# Side-chain substitutions in a minibinder against a halobacterial DUF429 protein

This site asks a binder to cover nonpolar side chains that lie among arginines and acidic residues. Burying nonpolar surface is generally favorable, but stripping water from a nearby charge is costly unless that charge finds a partner. The target is a DUF429 domain-containing protein from Halobacteria, possibly a single domain of it, and the binder is an 80-residue minibinder. All structures and effects here come from computation, not from experiment.

Target sequence: MTAVGVDWASGCWVVVVHEGDDVAITTEPAMLNVWREHGRAADAVLVDVPVGLPETASRACDRAAASLLGERHSSVFDVPCRAAVEADDYEVARAENGGRLGSQSWGLVPRIREVDCFLDARPEAEAQVFESHPEVCYAAFAARVDADDPGSKRETEGLDARLAILDAVDEGFGERIRGFVEDRRADPQWHHRIQSGRLDDVLDAAVLALTAKEGSFGVLPADRDADDRQVIVYPGDGA

Starting binder: MSEDSKLLIRLMKSFSEEHPDKASEMSKVADSAEDDLEFEDTNELSEESRQALLAFLAQHVDQFSPSMLKKFLEFDAANE

Predicted starting complex, target first:
Amino acid sequence: MTAVGVDWASGCWVVVVHEGDDVAITTEPAMLNVWREHGRAADAVLVDVPVGLPETASRACDRAAASLLGERHSSVFDVPCRAAVEADDYEVARAENGGRLGSQSWGLVPRIREVDCFLDARPEAEAQVFESHPEVCYAAFAARVDADDPGSKRETEGLDARLAILDAVDEGFGERIRGFVEDRRADPQWHHRIQSGRLDDVLDAAVLALTAKEGSFGVLPADRDADDRQVIVYPGDGA
Amino acid sequence: MSEDSKLLIRLMKSFSEEHPDKASEMSKVADSAEDDLEFEDTNELSEESRQALLAFLAQHVDQFSPSMLKKFLEFDAANE
Repeated sequence: MTAVGVDWASGCWVVVVHEGDDVAITTEPAMLNVWREHGRAADAVLVDVPVGLPETASRACDRAAASLLGERHSSVFDVPCRAAVEADDYEVARAENGGRLGSQSWGLVPRIREVDCFLDARPEAEAQVFESHPEVCYAAFAARVDADDPGSKRETEGLDARLAILDAVDEGFGERIRGFVEDRRADPQWHHRIQSGRLDDVLDAAVLALTAKEGSFGVLPADRDADDRQVIVYPGDGA
Repeated sequence: MSEDSKLLIRLMKSFSEEHPDKASEMSKVADSAEDDLEFEDTNELSEESRQALLAFLAQHVDQFSPSMLKKFLEFDAANE
């Protein structure tokens, strides 16, 4: 079982590869590199980027994820429609999205577009590449191990709680993540987000890799058409 | 030179014109690719040169227009 978790870290994709007891952490410049170097051979690749884009209406999977997260529901972003994702500039994208496109959602458009174009060019990857949400995954794993909600990852305590959840689910995994970041602090070979010790970006990719390792997923929304691509996968109880 | 190699080089040059701050780095990669063609006595880029061009473009996909992004990813998939 080769499991891959992927998150965008402001200029690179952070990639966590979990195979048996082995863990590799690296960065790739583009989704095509993630696929070519890691994803093609993987059993699952989970990305923190919308892959099933809406045509006009909001997605039921986003509402289900927000409901699951409760107080942390604000971590679930509005996903722009396909026409907005394909637009050249903000004013065109906003018009295509019914006048409802904030700066946070617009900031995600280049990454959403990259993954959408990648999957369009390589439809075979759809069997392995799934949208997931790191905070939904942490909430689900916390519940499984009887841990408290990890709180905000903007706080040191929230980062430590996430590392502890990873360790509780997979012994030593959280320590490997922390060690990776600390070992690469101020190393110019690595992207500035990694060099600066940004643990949060790596934690997001890490929980997605751990979710991918499950081999079977919970799916949001639970009552959906089997062919619907507007879904979010997470560590459910379907194992 | 094959049409695929010409397209890849045109994509690099078009990107360089739109992004002058990357022009020096882009010029080095493009010049290396042209040197390979001359030395190989063929009309095709070497695999090493092709991968260098693809790697450079991949590093800058966040700056591609939607049209350029689609063309690049379709090209990459077709030439895998």

At the start, binder helix 5 lies against target Leu32, Arg113, Cys117, Phe118 and Ala121, while helix 4 meets target Pro29, Ala30 and Glu114. The binder's acidic C-terminal end reaches target Arg36, Arg40 and Arg122. Each variant is made from and compared with the reference, meaning the best design so far. Residues belong to the binder unless marked as the target's.

1. Asp62Met/Glu80Val is predicted to weaken binding greatly. In the reference, Asp62 in helix 4 only grazes target Arg111, while the terminal Glu80 forms salt bridges with target Arg40 and Arg122. The variant has no reliable placement on the target. Valine cannot make those bridges, which is a plausible cause, but the substitutions are not separated.

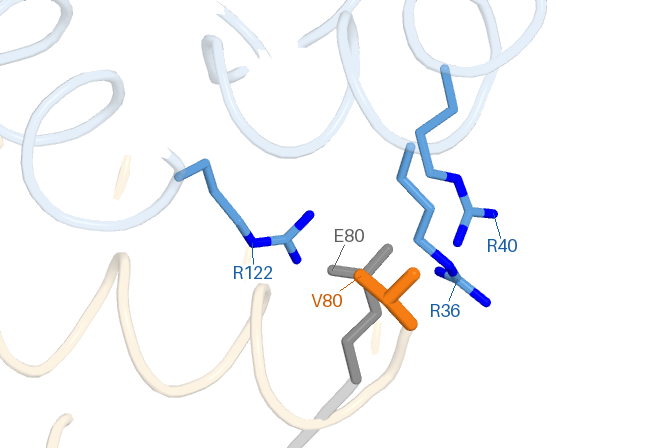
Glu80Val beside target Arg36, Arg40 and Arg122, with the old side chain in gray, the new one in orange and target residues in blue. In every panel, a dashed line is a polar contact in that particular model; the text counts only contacts that most of the models share.

2. Leu73Met is expected to help, and it becomes the reference. Both side chains reach from helix 5 to target Leu32, Cys117 and Phe118, and Asp76 now gains a backbone hydrogen bond with target Arg36. Methionine is unbranched and flexible, so it may settle more comfortably into the same nonpolar patch.

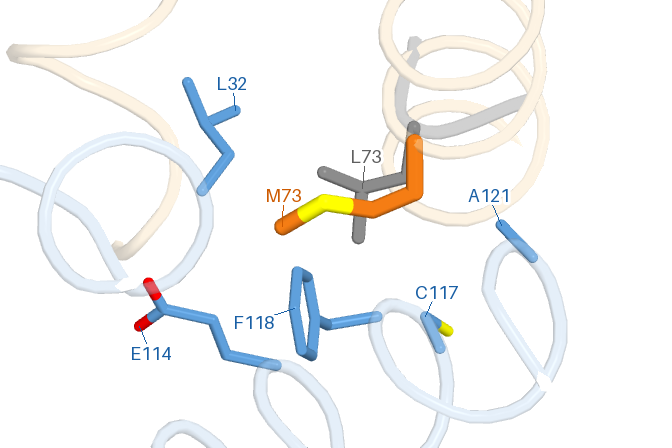
Leu73Met with target Leu32, Cys117 and Phe118.

3. Glu80Gln leaves predicted affinity about the same and is not kept. The salt bridges give way to a hydrogen bond with target Arg40 and contact with target Arg122. The neutral amide also removes a like-charge encounter with target Glu124, which may offset the loss.

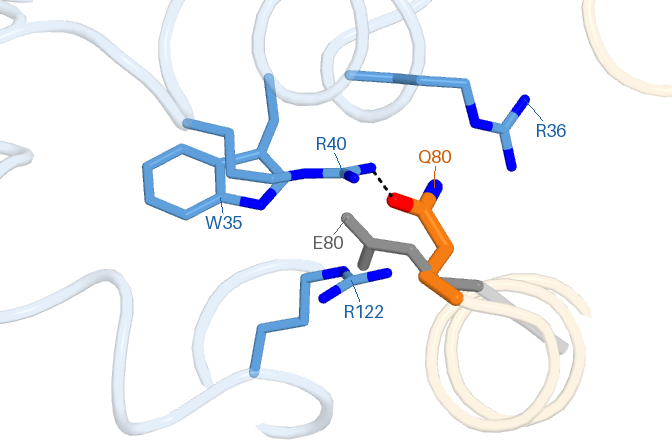
Glu80Gln near target Arg36, Arg40 and Arg122.

4. Phe64Asn is far less likely to bind, by the model. Phe64, in the loop between helices 4 and 5, only brushes target Arg113, yet the variant yields no trustworthy complex. Contacts do not explain this. A nonpolar residue here may support the binder's own fold.

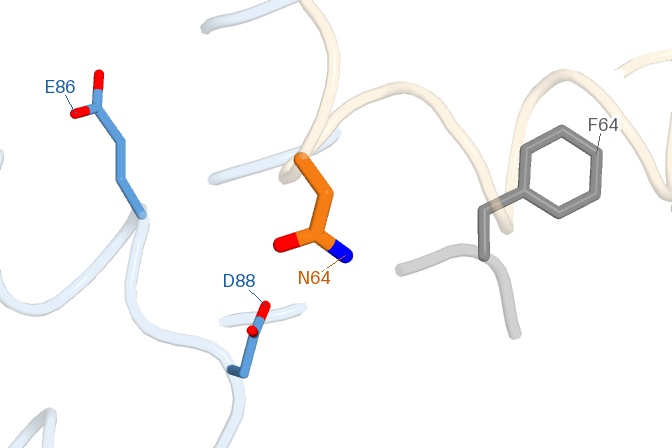
Phe64Asn, overlaid on the reference pose, with target Glu86 and Asp88.

5. Asn79Tyr makes no appreciable difference to predicted binding, so the reference stands. Asn79 in helix 5 skims target Arg36, and tyrosine finds no lasting partner. Glu80 gains a salt bridge with target Arg36 but loses packing against target Arg40. Position 79 appears peripheral.

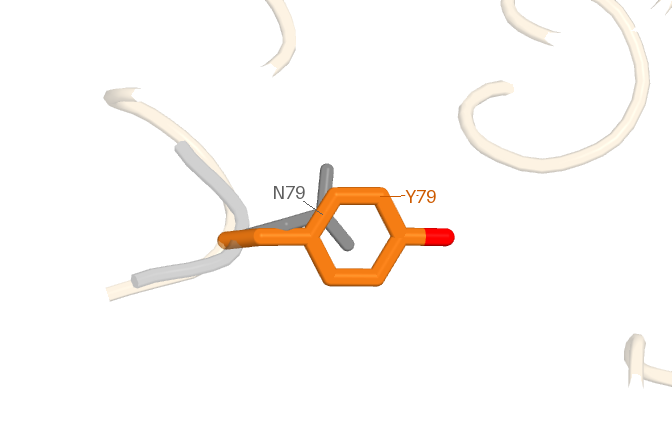
Asn79Tyr, with no target residue near enough to draw.

6. With Ala77Met, predicted affinity is much lower. Ala77 in helix 5 sits against target Ala121 and Arg122, and the variant cannot be placed with confidence. Probably a methyl group fits this close approach, whereas a long side chain forces the surfaces apart.

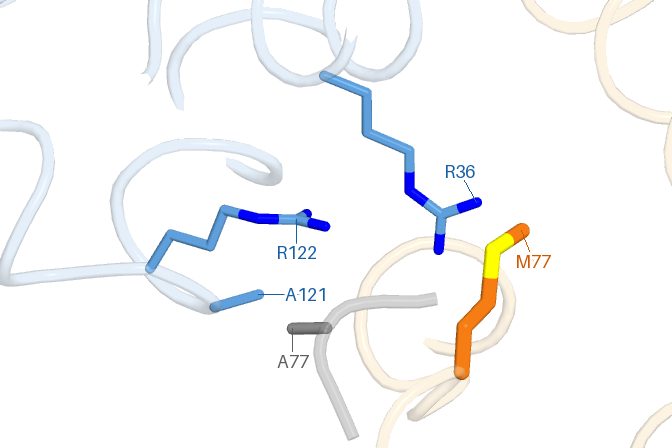
Ala77Met, overlaid on the reference pose, with target Arg36, Ala121 and Arg122.

7. Met73Ile is expected to hurt badly. Methionine's fit against target Leu32, Cys117 and Phe118 gives way to an uncertain arrangement. Since isoleucine is also nonpolar, shape is the likely problem: unlike leucine or methionine, it branches right beside the backbone.

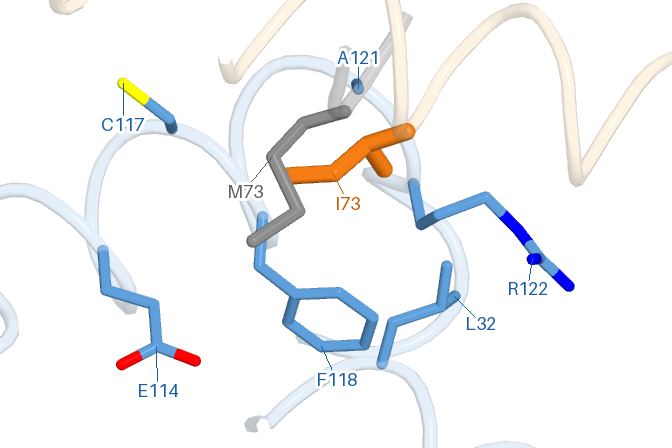
Met73Ile among target Leu32, Cys117, Phe118 and Ala121.

8. Pro66His/Met73Lys is predicted to weaken binding severely. In the reference, Pro66, early in helix 5, rests on target Glu86 and Arg113, and Met73 covers the nonpolar patch. No dependable complex emerges for the variant. Burying lysine's charge should be costly, though the histidine could also contribute.

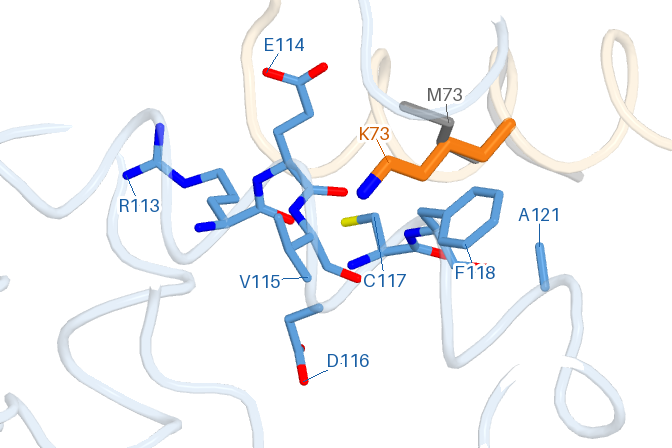
Met73Lys, overlaid on the reference pose, with target Glu114, Cys117 and Phe118.

9. Predicted affinity is higher for Phe64Met/Glu80Asp, and both substitutions carry forward. Met64 gives up the faint contact with target Arg113 but stays nonpolar. Asp80 keeps the salt bridges to target Arg40 and Arg122, adds one to target Arg36, and no longer sits close to target Glu124. The shorter acid may suit this arginine cluster better, but neither substitution can be credited alone.

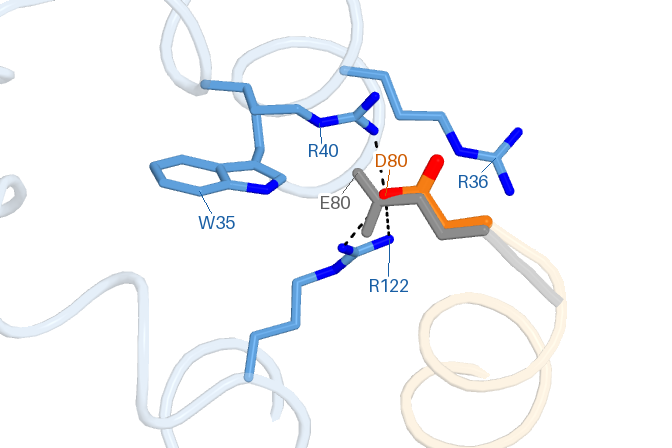
Glu80Asp with target Arg36, Arg40 and Arg122.

10. Asp62Glu/Ala77Pro is much less likely to bind, by the model. Glu62 gains contact with target Pro110 and a salt bridge to target Arg111, while Pro77 leaves target Ala121 and Arg122 for target Arg36. Other contacts shift too, with Val61 losing target Ala30 and Pro66 losing target Asp88 and Arg113. Proline lacks a backbone NH and may distort helix 5, although its effect is not isolated here.

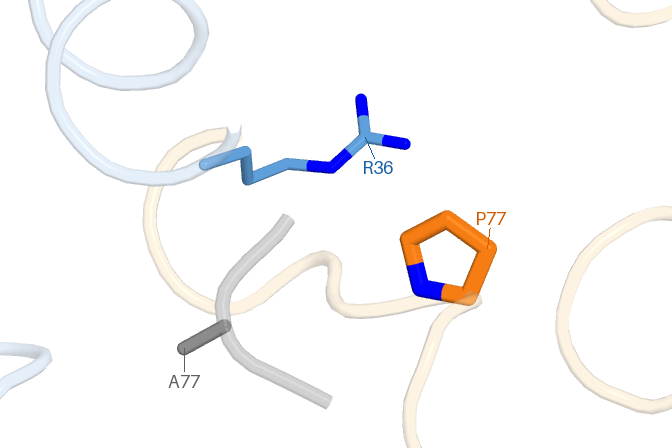
Ala77Pro beside target Arg36, with the old binder overlaid on the new pose.

11. Thr42Leu is predicted to strengthen binding greatly and becomes the reference. Neither side chain at this helix 3 position has a steady target contact, so the effect appears indirect. In helix 4, Gln51 gains a hydrogen bond to target Arg36, Ala58 meets target Leu32, and Asp62 forms a salt bridge with target Arg111, while Val61 loses target Glu114. Leucine favors helices more than threonine does and may improve internal packing, presenting helix 4 better.

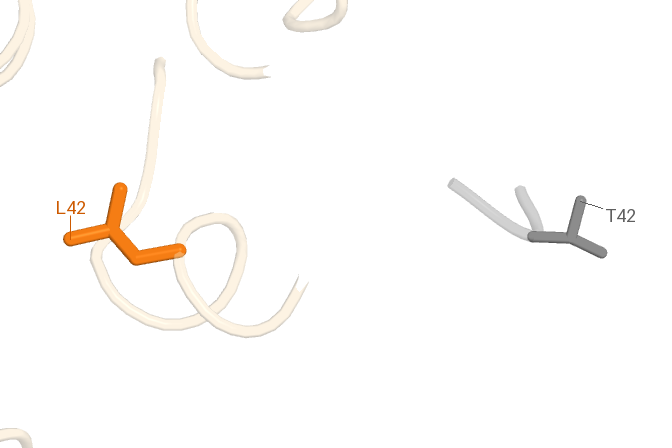
Thr42Leu, with the old binder overlaid on the new pose and no target residue near enough to draw.

12. Glu74Lys is expected neither to help nor to hurt, and it is set aside. In helix 5, Glu74 lies near the like charge of target Asp120, whereas lysine pairs with that acid and touches target Ala121. However, Lys70 loses its own bridge to target Asp120, so the variant may simply exchange partners.

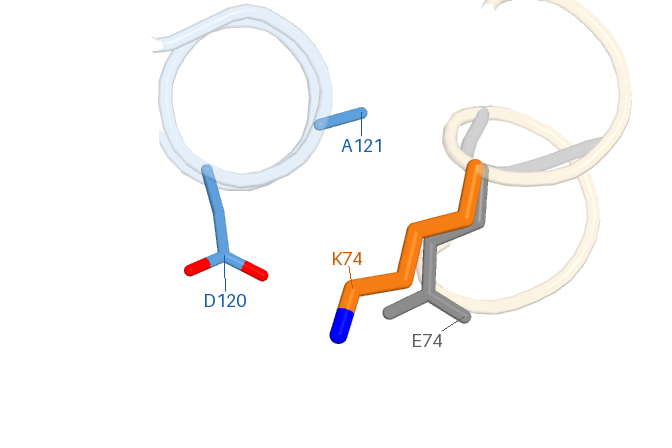
Glu74Lys next to target Asp120 and Ala121.

13. Glu74Ala leaves predicted affinity essentially level, and the reference is unchanged. Alanine removes the like charge near target Asp120 and lightly touches target Ala121. The Lys70 bridge again disappears, perhaps cancelling any relief.

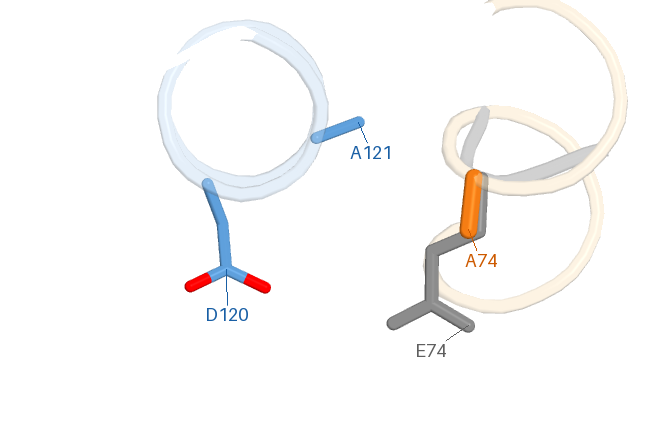
Glu74Ala next to target Asp120 and Ala121.

14. Met73Trp lowers predicted affinity sharply. Methionine lies against target Leu32, Cys117 and Phe118, but with tryptophan no convincing binding arrangement appears. The rigid indole is probably too bulky for that space.

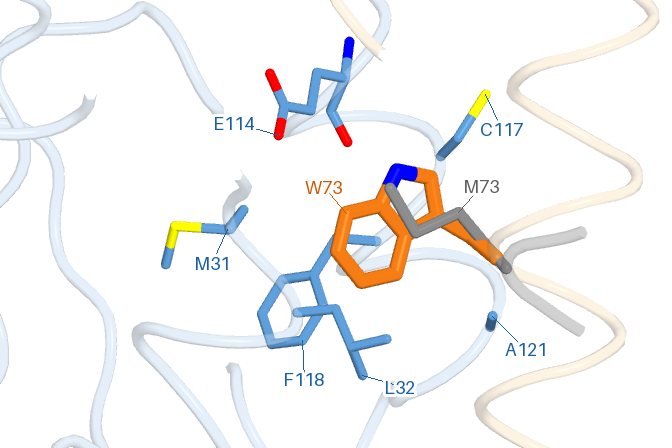
Met73Trp among target Met31, Leu32, Cys117 and Phe118.

15. Ala58Leu is expected to hurt. Alanine in helix 4 touches target Leu32, and leucine extends that contact to target Ala30 and Asn33. Meanwhile Phe72 loses target Leu32, and Gln51 and Asp76 lose their hydrogen bonds with target Arg36. The larger side chain seems to act as a wedge, gaining local contact at the expense of the wider fit.

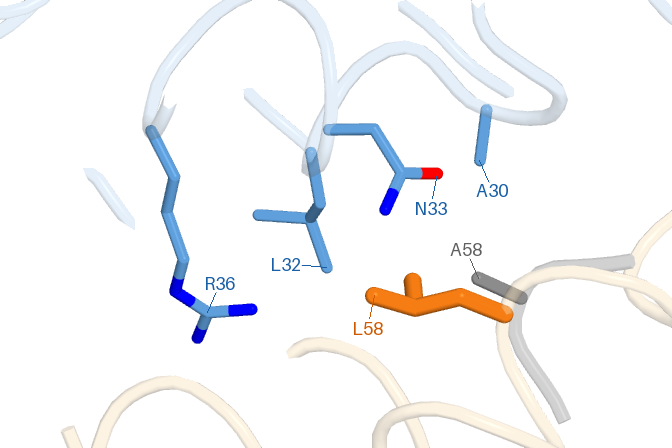
Ala58Leu with target Ala30, Leu32, Asn33 and Arg36.

16. By the model, Leu69Asn is far less likely to bind. Leu69 in helix 5 lies against target Arg113 and Cys117, and the variant has no well-defined position on the target. Short, polar asparagine is presumably a poor match for cysteine and the hydrocarbon part of arginine, and it also favors helices less.

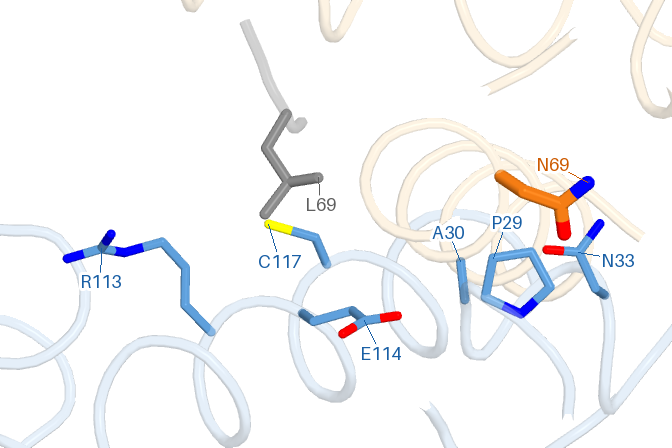
Leu69Asn, overlaid on the reference pose, with target Arg113, Glu114 and Cys117.

17. Met73Gly/Asp80Glu is predicted to weaken binding drastically. In the reference, these positions engage the nonpolar patch and the arginine cluster, respectively, while the variant gives no credible complex. Glycine is the likelier cause, since it leaves the patch uncovered and loosens helices, and earlier references tolerate Glu80. The pair does not prove this.

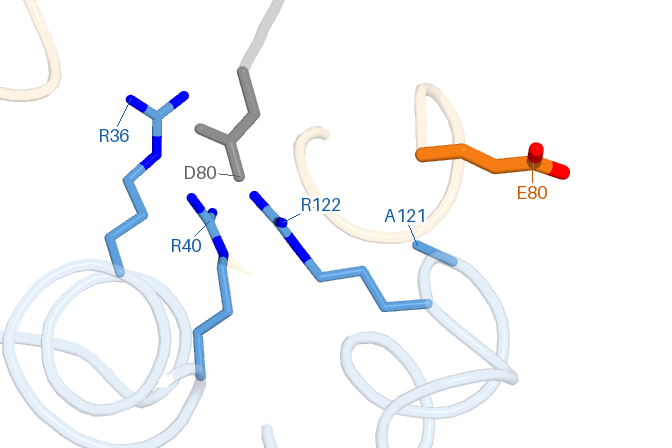
Asp80Glu, overlaid on the reference pose, with target Arg36, Arg40 and Arg122.

18. Asp62Gly has little effect on predicted binding and is not kept. The salt bridge with target Arg111 dwindles to a glancing contact, and Gln51 loses its hydrogen bond to target Arg36. Both interactions seem dispensable, perhaps because water competes well for these polar groups.

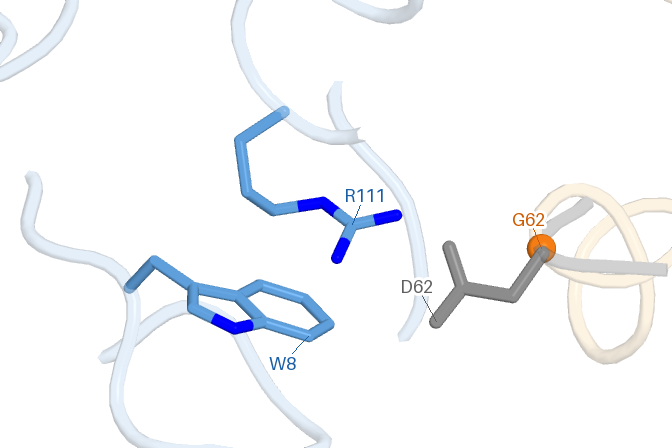
Asp62Gly near target Trp8 and Arg111.

The best design overall is variant 11, which carries Thr42Leu/Phe64Met/Leu73Met/Glu80Asp. Its interface is modelled with confidence, and its predicted affinity is far higher than that of the starting binder.

Final binder: MSEDSKLLIRLMKSFSEEHPDKASEMSKVADSAEDDLEFEDLNELSEESRQALLAFLAQHVDQMSPSMLKKFMEFDAAND

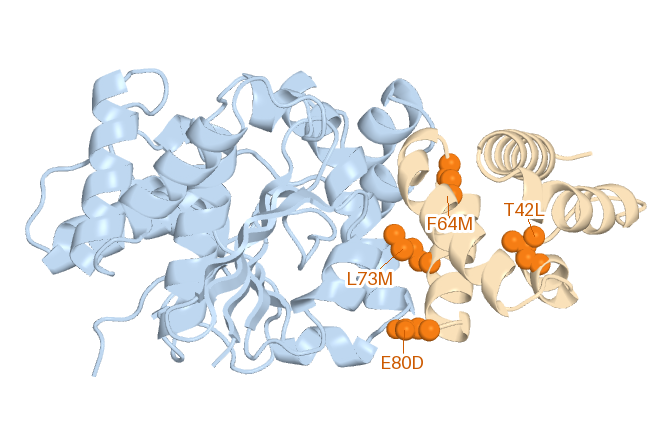
The final complex, with the target in pale blue, the binder in pale orange and side chains that differ from the start as orange spheres.

For this target, the predictions favor a closely fitted nonpolar face on helix 5. Position 73 does best with methionine against target Leu32, Cys117 and Phe118, with leucine second. Leu69 and a small Ala77 flank it, and Pro66 and Phe72 extend the contact. At the C-terminal end, the favored design pairs Asp76 with target Arg36 and Arg122, and Asp80 with those and target Arg40, although glutamine does about as well as glutamate at 80. Away from direct contact, the predictions favor leucine at 42 and a nonpolar residue at 64. Positions 62, 74 and 79 tolerate the single substitutions tried.

The predictions argue against isoleucine or tryptophan at 73, added bulk at 58 or 77, and asparagine at 64 or 69. Lysine or glycine at 73 and proline or valine in place of Ala77 and Glu80, respectively, are also suspect, though each appears only alongside another substitution.